The target was a TonB C-terminal domain-containing protein from Alistipes.

Target sequence: MKEDLPFVSAETLPRFQGQDLNGFRKWVQERIAPSKIVPGSGIPGRVVVSFVIDTTGRLTQIRILQSPDRSLSDEVVRVLKQSPRWEPGRQFDRKVPVKFCIPVDFRQRQQPTKQDRNRD

Starting minibinder sequence: MSKDLINLFKIIMRFLLEAFEHLKKEYEKRAKGKSKKEKRKLAKRYMKTGMKPFEAQKNVFMEKVKNE

Predicted structure:
């Protein structure tokens, strides 16, 4: 396996539909099947996944770094494979592959208390 | 009680450390044979690059609250 290591940073990071990595994380969170989301019943469901945005903007090299359960990490993989193309990263005006990692939460039963509703 | 947050921090820190090591090696390769002025400009550029994933990864993993 003789490949250039993916960059973990670049002068211009890959962009997902004009958004940064957190925008992509939200996109993933919105697509997790509702049946996989556990309402605070005791098992914290967080999967940490890494992937590479290659020089053509495709999401590749998906690796599960931490998972409480295989069904949850399989769901993350399923959603990541649905990713449309990204804008690739660049270093010195050259497209480069860039590696990211994100957490995906499967526990969504938290109510933000207090301080909700603050208007301008 | 969960050590979940500590394990997550370790993953992030290892990820960032590898990034800095990789960028440092890339800088050293490109700086070879350059003038002192060019080396300084190049180093500044790589340092700026190295801060980007730290900020992006931090926001995703930390409880960075609001941003308007």
């Amino acid at each position: 396996m003789k490949e250039d290591l993916p960059f973990v940073s670049a002068e211009t990071l890959p962009r997902f539909q004009g958004q940064d990595l957190n925008g992509f994380r939200k996109w993933v969170q919105e697509r997790i099947a509702p049946s996989k989301i556990v309402p605070g019943s005791g098992i914290p469901g967080r999967v940490v996944v890494s992937f590479v945005i290659d020089t053509t903007g495709r999401l590749t090299q998906i690796r599960i770094l931490q998972s409480p359960d295989r069904s949850l990490s399989d769901e993350v993989v399923r959603v990541l494979k649905q990713s449309p193309r990204w804008e690739p990263g660049r270093q010195f005006d050259r497209k480069v592959p860039v590696k990211f990692c994100i957490p995906v939460d499967f526990r969504q039963r938290q109510q933000p208390t207090k301080q909700d509703r603050n208007r301008d | 009680m969960s050590k979940d947050l500590i394990n997550l921090f370790k993953i992030i820190m290892r990820f960032l450390l590898e990034a800095f090591e990789h960028l440092k090696k890339e800088y050293e390769k490109r700086a070879k044979g350059k003038s002192k002025k060019e080396k300084r400009k190049l180093a500044k550029r790589y340092m700026k690059t190295g801060m980007k994933p730290f900020e992006a990864q931090k926001n995703v993993f930390m409880e960075k609250v609001k941003n308007e």

All the structures and binding outcomes here were predicted by computation, and none was measured.

## Positions 19 and 60

We begin with A to M at position 19 and V to H at position 60, a mutant that ranked level with the starting design. In the binder's first helix, M19 kept alanine's contact with target V8 and also reached S9. In the second helix, V60 had rested against target L21, N22, I102 and P103, whereas H60 found no lasting partner. Either that loss mattered little or gains elsewhere offset it. The starting design remained the incumbent.

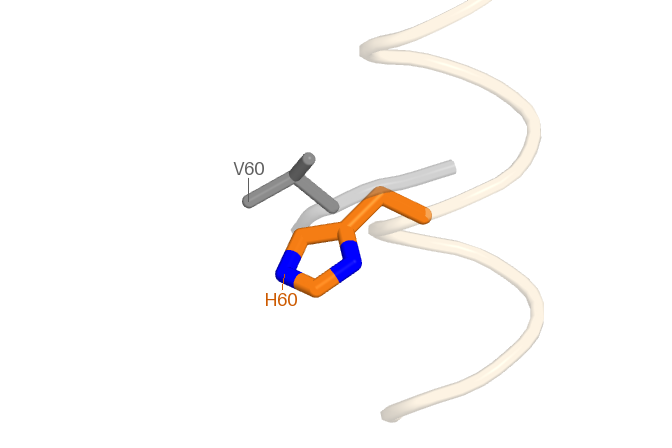
V to H at position 60, with the old side chain overlaid in gray and the new one in orange; target residues, blue in these close-ups, are too distant to appear here. Throughout, dashed lines are the polar contacts of just the one model drawn; the text follows the consensus of the predictions, so the two can differ.

## Positions 49 and 64

T to A at position 49, together with K to M at position 64, was expected to enhance affinity greatly. A49 stayed against target S9 and traded A10 for E11, though the backbone hydrogen bond to S9 disappeared. K64 had lacked a stable partner, while M64 lay against target R25 and P103. A nonpolar chain settling onto proline is a plausible gain, but the edits came together, so neither can claim the credit. This mutant became the incumbent.

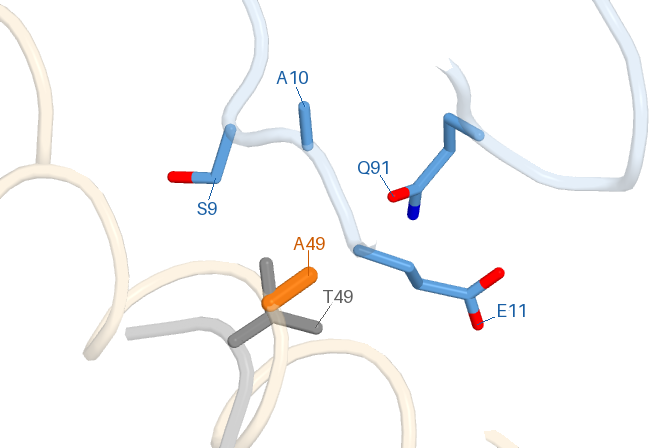
T to A at position 49, beside target S9, A10, E11 and Q91.

## Positions 15 and 49

The next mutant, F to E at position 15 with A to V at position 49, ranked far lower. The binder's F15 had covered target S50, K99, F100 and C101. Glutamate lost F100 but formed salt bridges with target R63 and K99, while V49 regained the backbone hydrogen bond to S9 and touched A10. So added polar contacts were no guarantee of a higher rank. Losing the aromatic ring or fitting a branched residue near the target's loop could have been costly. Both edits were dropped.

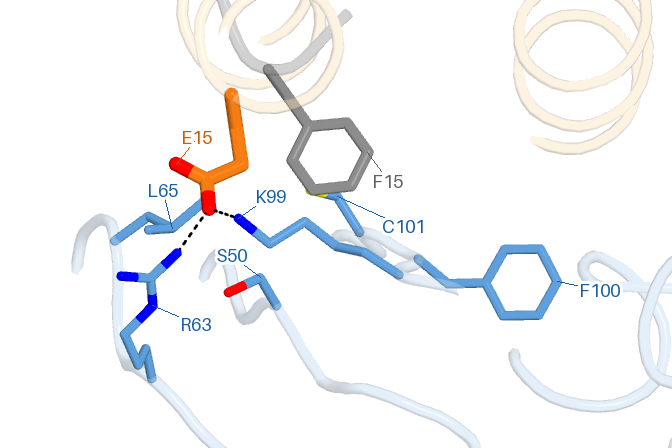
F to E at position 15, among target S50, R63, L65, K99, F100 and C101.

## Positions 29 and 68

Combining K to M at position 29 with E to K at position 68 was expected to reduce affinity. Neither residue at 29 engaged the target consistently. At the binder's tail, however, E68 had formed salt bridges with target R46 and R107, and lysine lost them. Placing a positive charge near those arginines was the likelier cause, although it was not tested alone. The incumbent stayed.

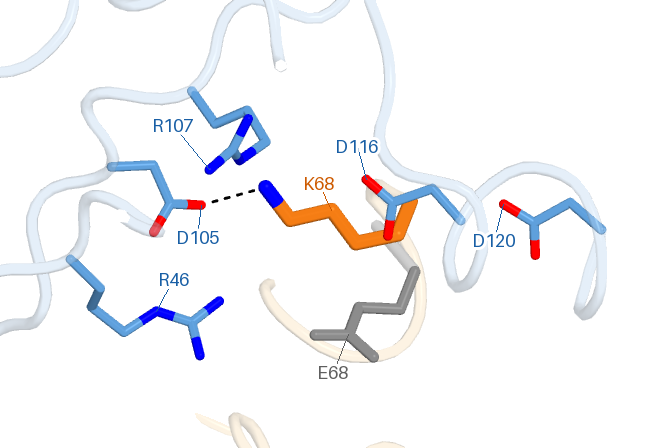
E to K at position 68, with target R46, D105, R107, D116 and D120.

## Positions 53 and 64

With P to F at position 53 and M to Y at position 64, the design ranked higher. P53 had touched target S9 and L13, while F53 spread across a nonpolar patch of V8, L13, V98 and F100. Removing a proline may also have steadied the second helix. Y64 kept the contact with target P103, added R46 and D105, and hydrogen-bonded to R107. Either edit could have helped, and both went into the new incumbent.

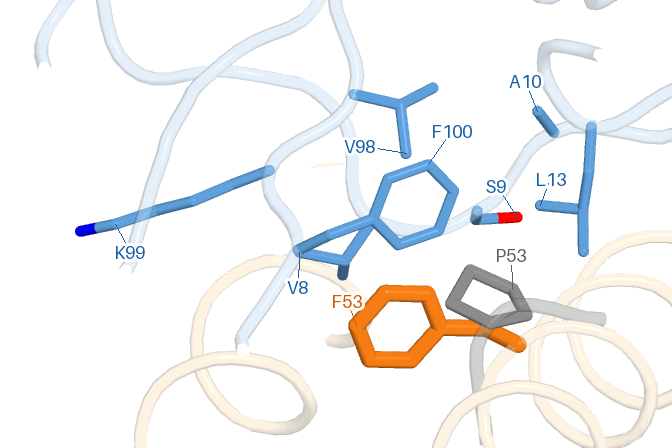
P to F at position 53, near target V8, S9, L13, V98 and F100.

## Position 22

H to E at position 22 left predicted affinity essentially unchanged. Histidine had leaned on target L5, whereas glutamate touched V8 and formed a salt bridge with K99. Meanwhile, the binder's F53 lost contact with target V8 and V98. An exposed charge pair often gains little over the same charges in water, which may explain the tie. H22 was retained.

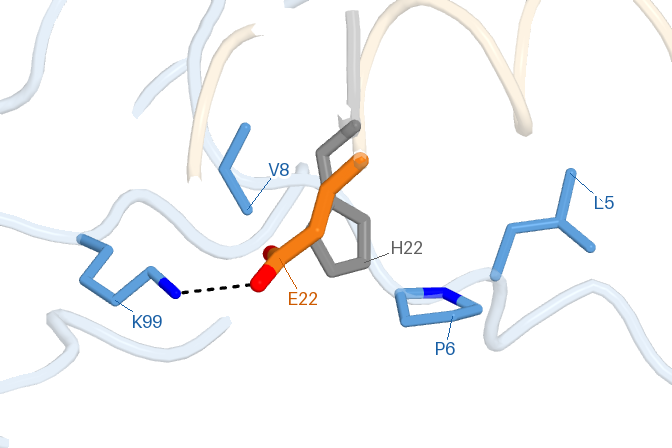
H to E at position 22, with target L5, P6, V8 and K99.

## Positions 15 and 19

F to E at position 15 returned, now with A to V at position 19, and the mutant ranked alongside the incumbent. E15 again gave up target F100 and paired with K99. V19 only grazed target S9 and K99, where alanine had sat against V8.

Compare this with the earlier steep fall involving E15. Glutamate was evidently tolerable here, which cast suspicion on V49, but the background and the accompanying edit both differed, so the question stayed open. Neither edit was kept.

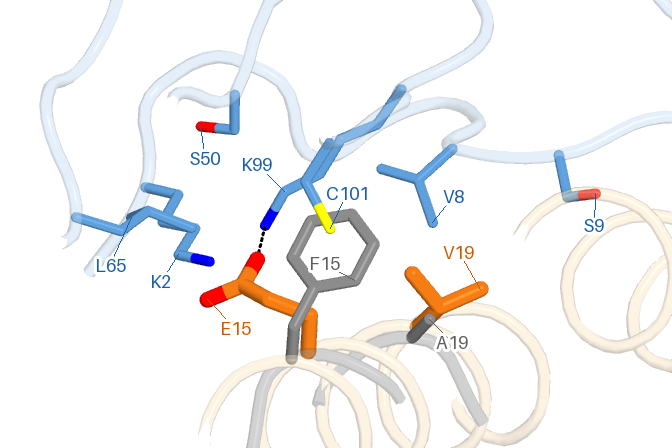
F to E at position 15 and A to V at position 19, near target V8, S9, L65, K99 and C101.

## Positions 42 and 53

A mutant carrying L to G at position 42 and F to W at position 53 ranked lower. Glycine removed leucine's contact with target F92, and it also tends to loosen helices. W53 still lay against target V8, L13 and F100, and added hydrogen bonds to the backbone of V8 and K99. The lost leucine, the bulkier ring or both may have outweighed those bonds. The incumbent held.

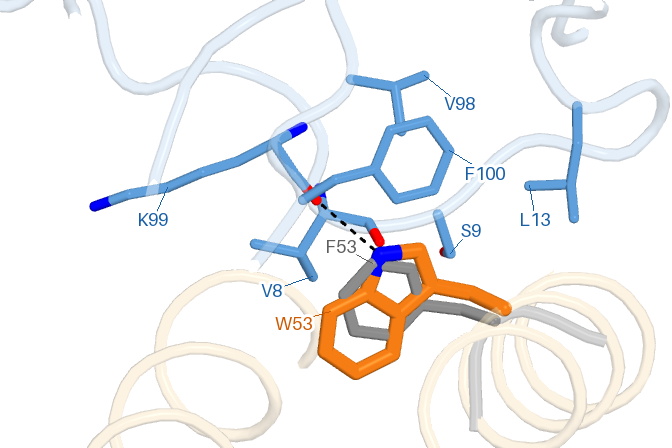
F to W at position 53, among target V8, S9, L13, V98, K99 and F100.

## Position 19

On its own, A to E at position 19 made no appreciable difference to the ranking. Glutamate preserved the contact with target V8 and added a salt bridge to K99. As at binder position 22, reaching this lysine brought no predicted advantage, so alanine stayed.

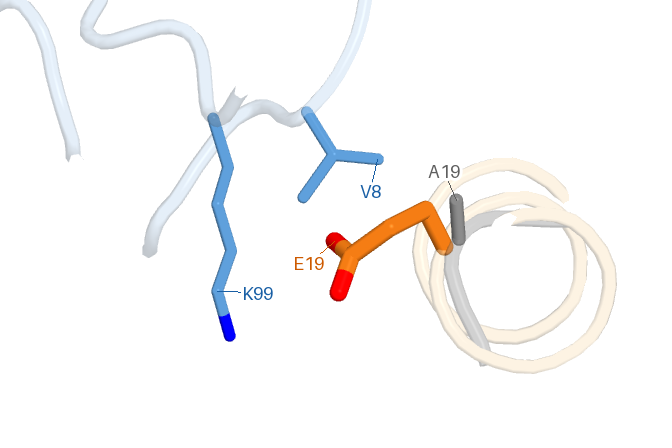
A to E at position 19, next to target V8 and K99.

## Position 57, asparagine

Q to N at position 57 was expected to reduce affinity sharply. From the second helix, Q57 had hydrogen-bonded to the backbone of C101, in a target strand. Asparagine offers the same amide on a chain one carbon shorter, and it scarcely reached C101. The bond vanished, and the binder's F53 also lost target V98 and F100. Reach therefore seemed crucial, and glutamine was kept.

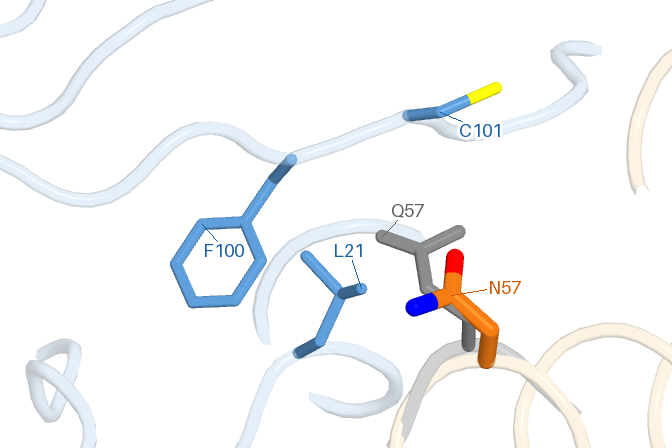
Q to N at position 57, with target L21, F100 and C101.

## Position 57, leucine

Q to L at position 57 also ranked far below the incumbent. Leucine has no side-chain group capable of hydrogen bonding, and it merely brushed target L21 and C101. Taken together, the two substitutions suggested that this site needed both a polar tip and enough length to deliver it to the target's backbone. Q57 stayed again.

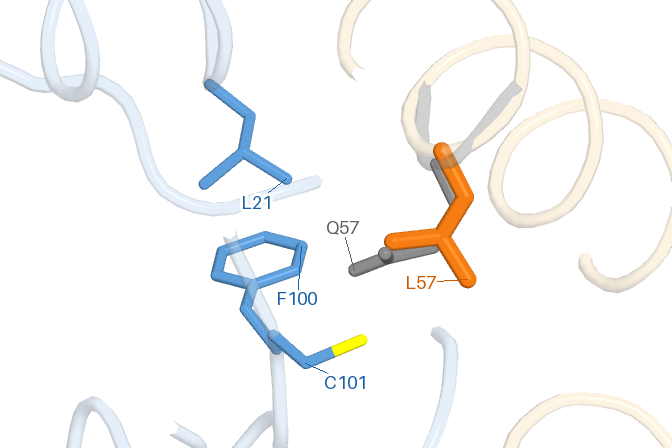
Q to L at position 57, with target L21, F100 and C101.

## Position 53

F to L at position 53 was expected to enhance affinity. Leucine touched target S9 and F100, giving up the ring's contacts with V8, L13 and V98. Elsewhere, the binder's N7 hydrogen-bonded to target R46 and Q66, and its L8 met P103. Perhaps the smaller side chain let the helices seat better, although those N7 bonds had also appeared in mutants that merely tied. The contacts did not fully explain the gain. This mutant became the incumbent.

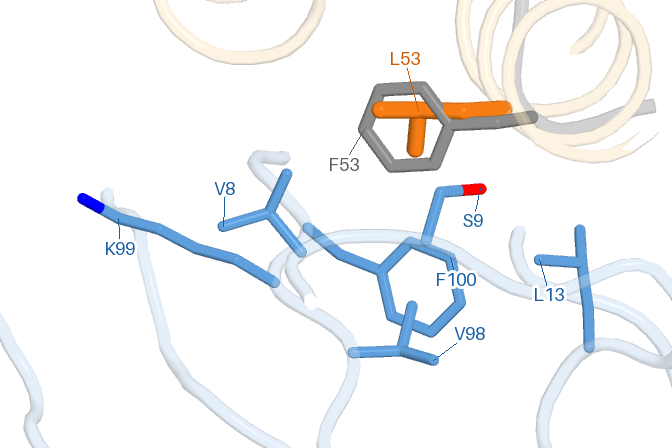
F to L at position 53, among target V8, S9, L13, V98, K99 and F100.

## Positions 26 and 68

Pairing E to D at position 26 with E to Q at position 68 produced a tie in rank. E26 had rested on target P6, and the shorter aspartate only skimmed P6 and F7. By now E68 was hardly touching target R107, so neutralizing it had no steady salt bridge to break, unlike the earlier change to lysine. The incumbent was unchanged.

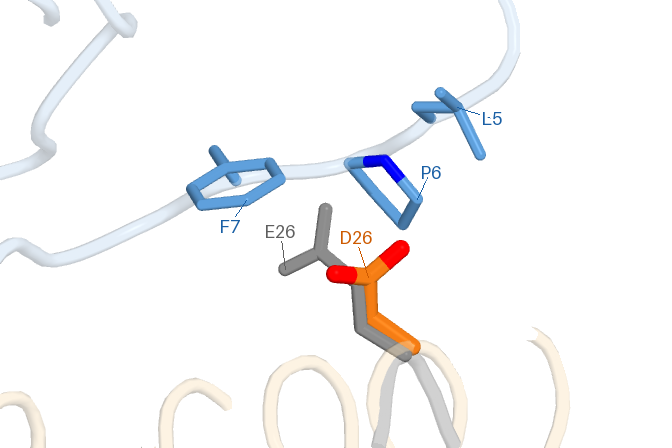
E to D at position 26, beside target L5, P6 and F7.

## Positions 8 and 23

L to Y at position 8, made with L to M at position 23, ranked lower. Y8 kept leucine's contacts with target R46 and P103 and added V48, but the neighboring binder residue N7 lost its hydrogen bonds to R46 and Q66. M23 held target S9 and lost V8. The larger ring may have nudged the first helix, though the methionine could also have contributed. Both leucines were retained.

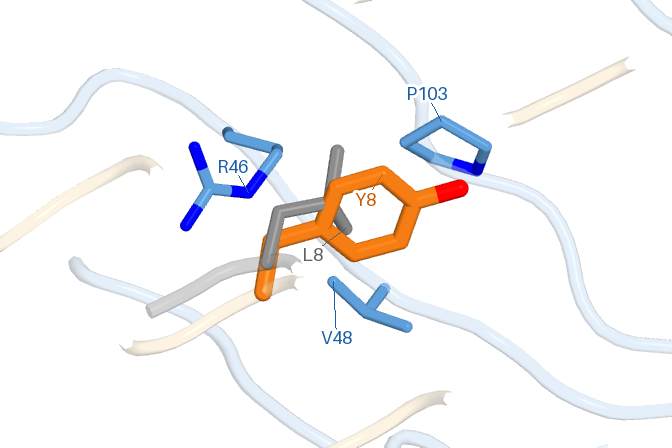
L to Y at position 8, against target R46, V48 and P103.

## Position 52

Predicted affinity held steady after K to S at position 52. Lysine had lain along target E11 and L13, while serine kept L13 and hydrogen-bonded to the backbone of E11. A long, positive side chain was apparently dispensable here, but with no gain, K52 stayed.

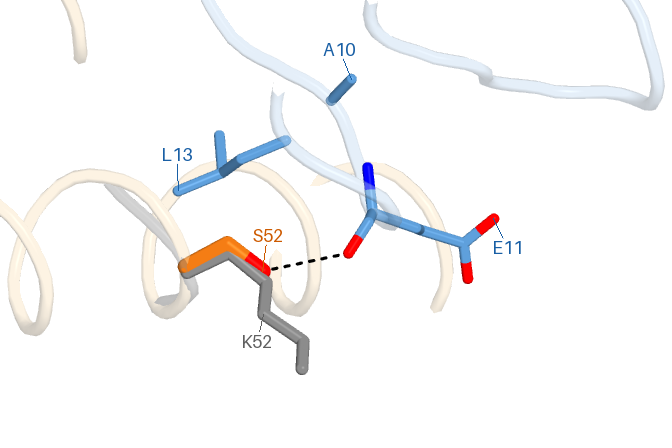
K to S at position 52, near target A10, E11 and L13.

## Positions 26 and 30

E to A at position 26 with R to Q at position 30 ranked about even with the incumbent. A26 still touched target P6, and Q30 still touched F92. Glutamine removed a positive charge from beside target R94, but any relief of repulsion did not show in the outcome. Neither edit was adopted.

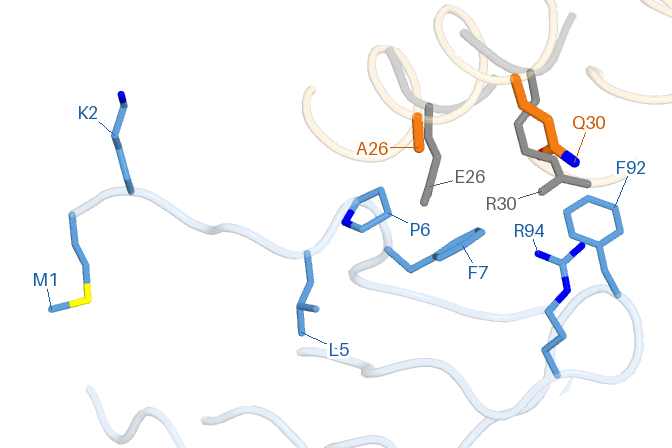
E to A at position 26 and R to Q at position 30, with target L5, P6, F7, F92 and R94.

## What the predictions favored

The best design overall was the mutant that introduced L53. It ranked far above the start, with a confidently predicted interface, and differed by T to A at position 49, P to L at position 53 and K to Y at position 64.

Final sequence: MSKDLINLFKIIMRFLLEAFEHLKKEYEKRAKGKSKKEKRKLAKRYMKAGMKLFEAQKNVFMEYVKNE

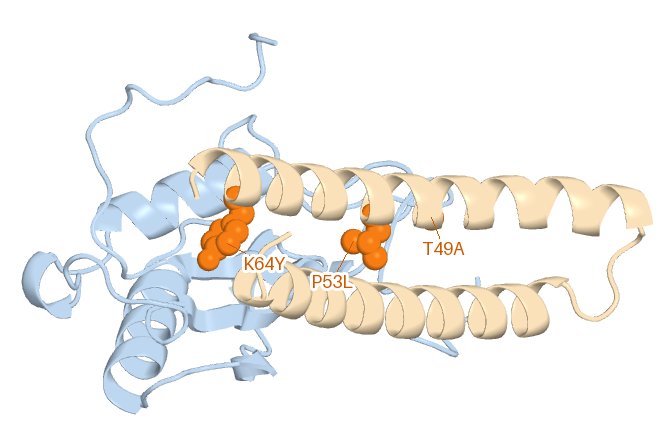
The whole final complex, with the target in pale blue, the binder in pale orange and the side chains changed from the start as orange spheres.

So what did this target want? Most clearly, the predictions favored glutamine at binder position 57, long and polar enough to bond with the backbone of target C101. At 53 they preferred a medium-sized nonpolar residue against target S9 and F100, with leucine beating phenylalanine. A small residue at 49, beside target S9, and an uncharged one at 64, over target P103, were also favored, though those edits only ever succeeded in combination.

Around these positions, the binder's L8, I11 and F15 covered the target's strands, D4 and N7 engaged target R46, and L42 and Y46 met target F92. Binder positions 19, 22, 26, 30 and 52 accepted the alternatives tried, and new salt bridges to target K99 earned nothing.

Above all, the predictions argued against shortening Q57 or removing its amide. On the weaker evidence of paired edits, they also discouraged tyrosine at 8, glycine at 42, valine at 49, tryptophan at 53 and a positive charge at 68 near the target's arginines.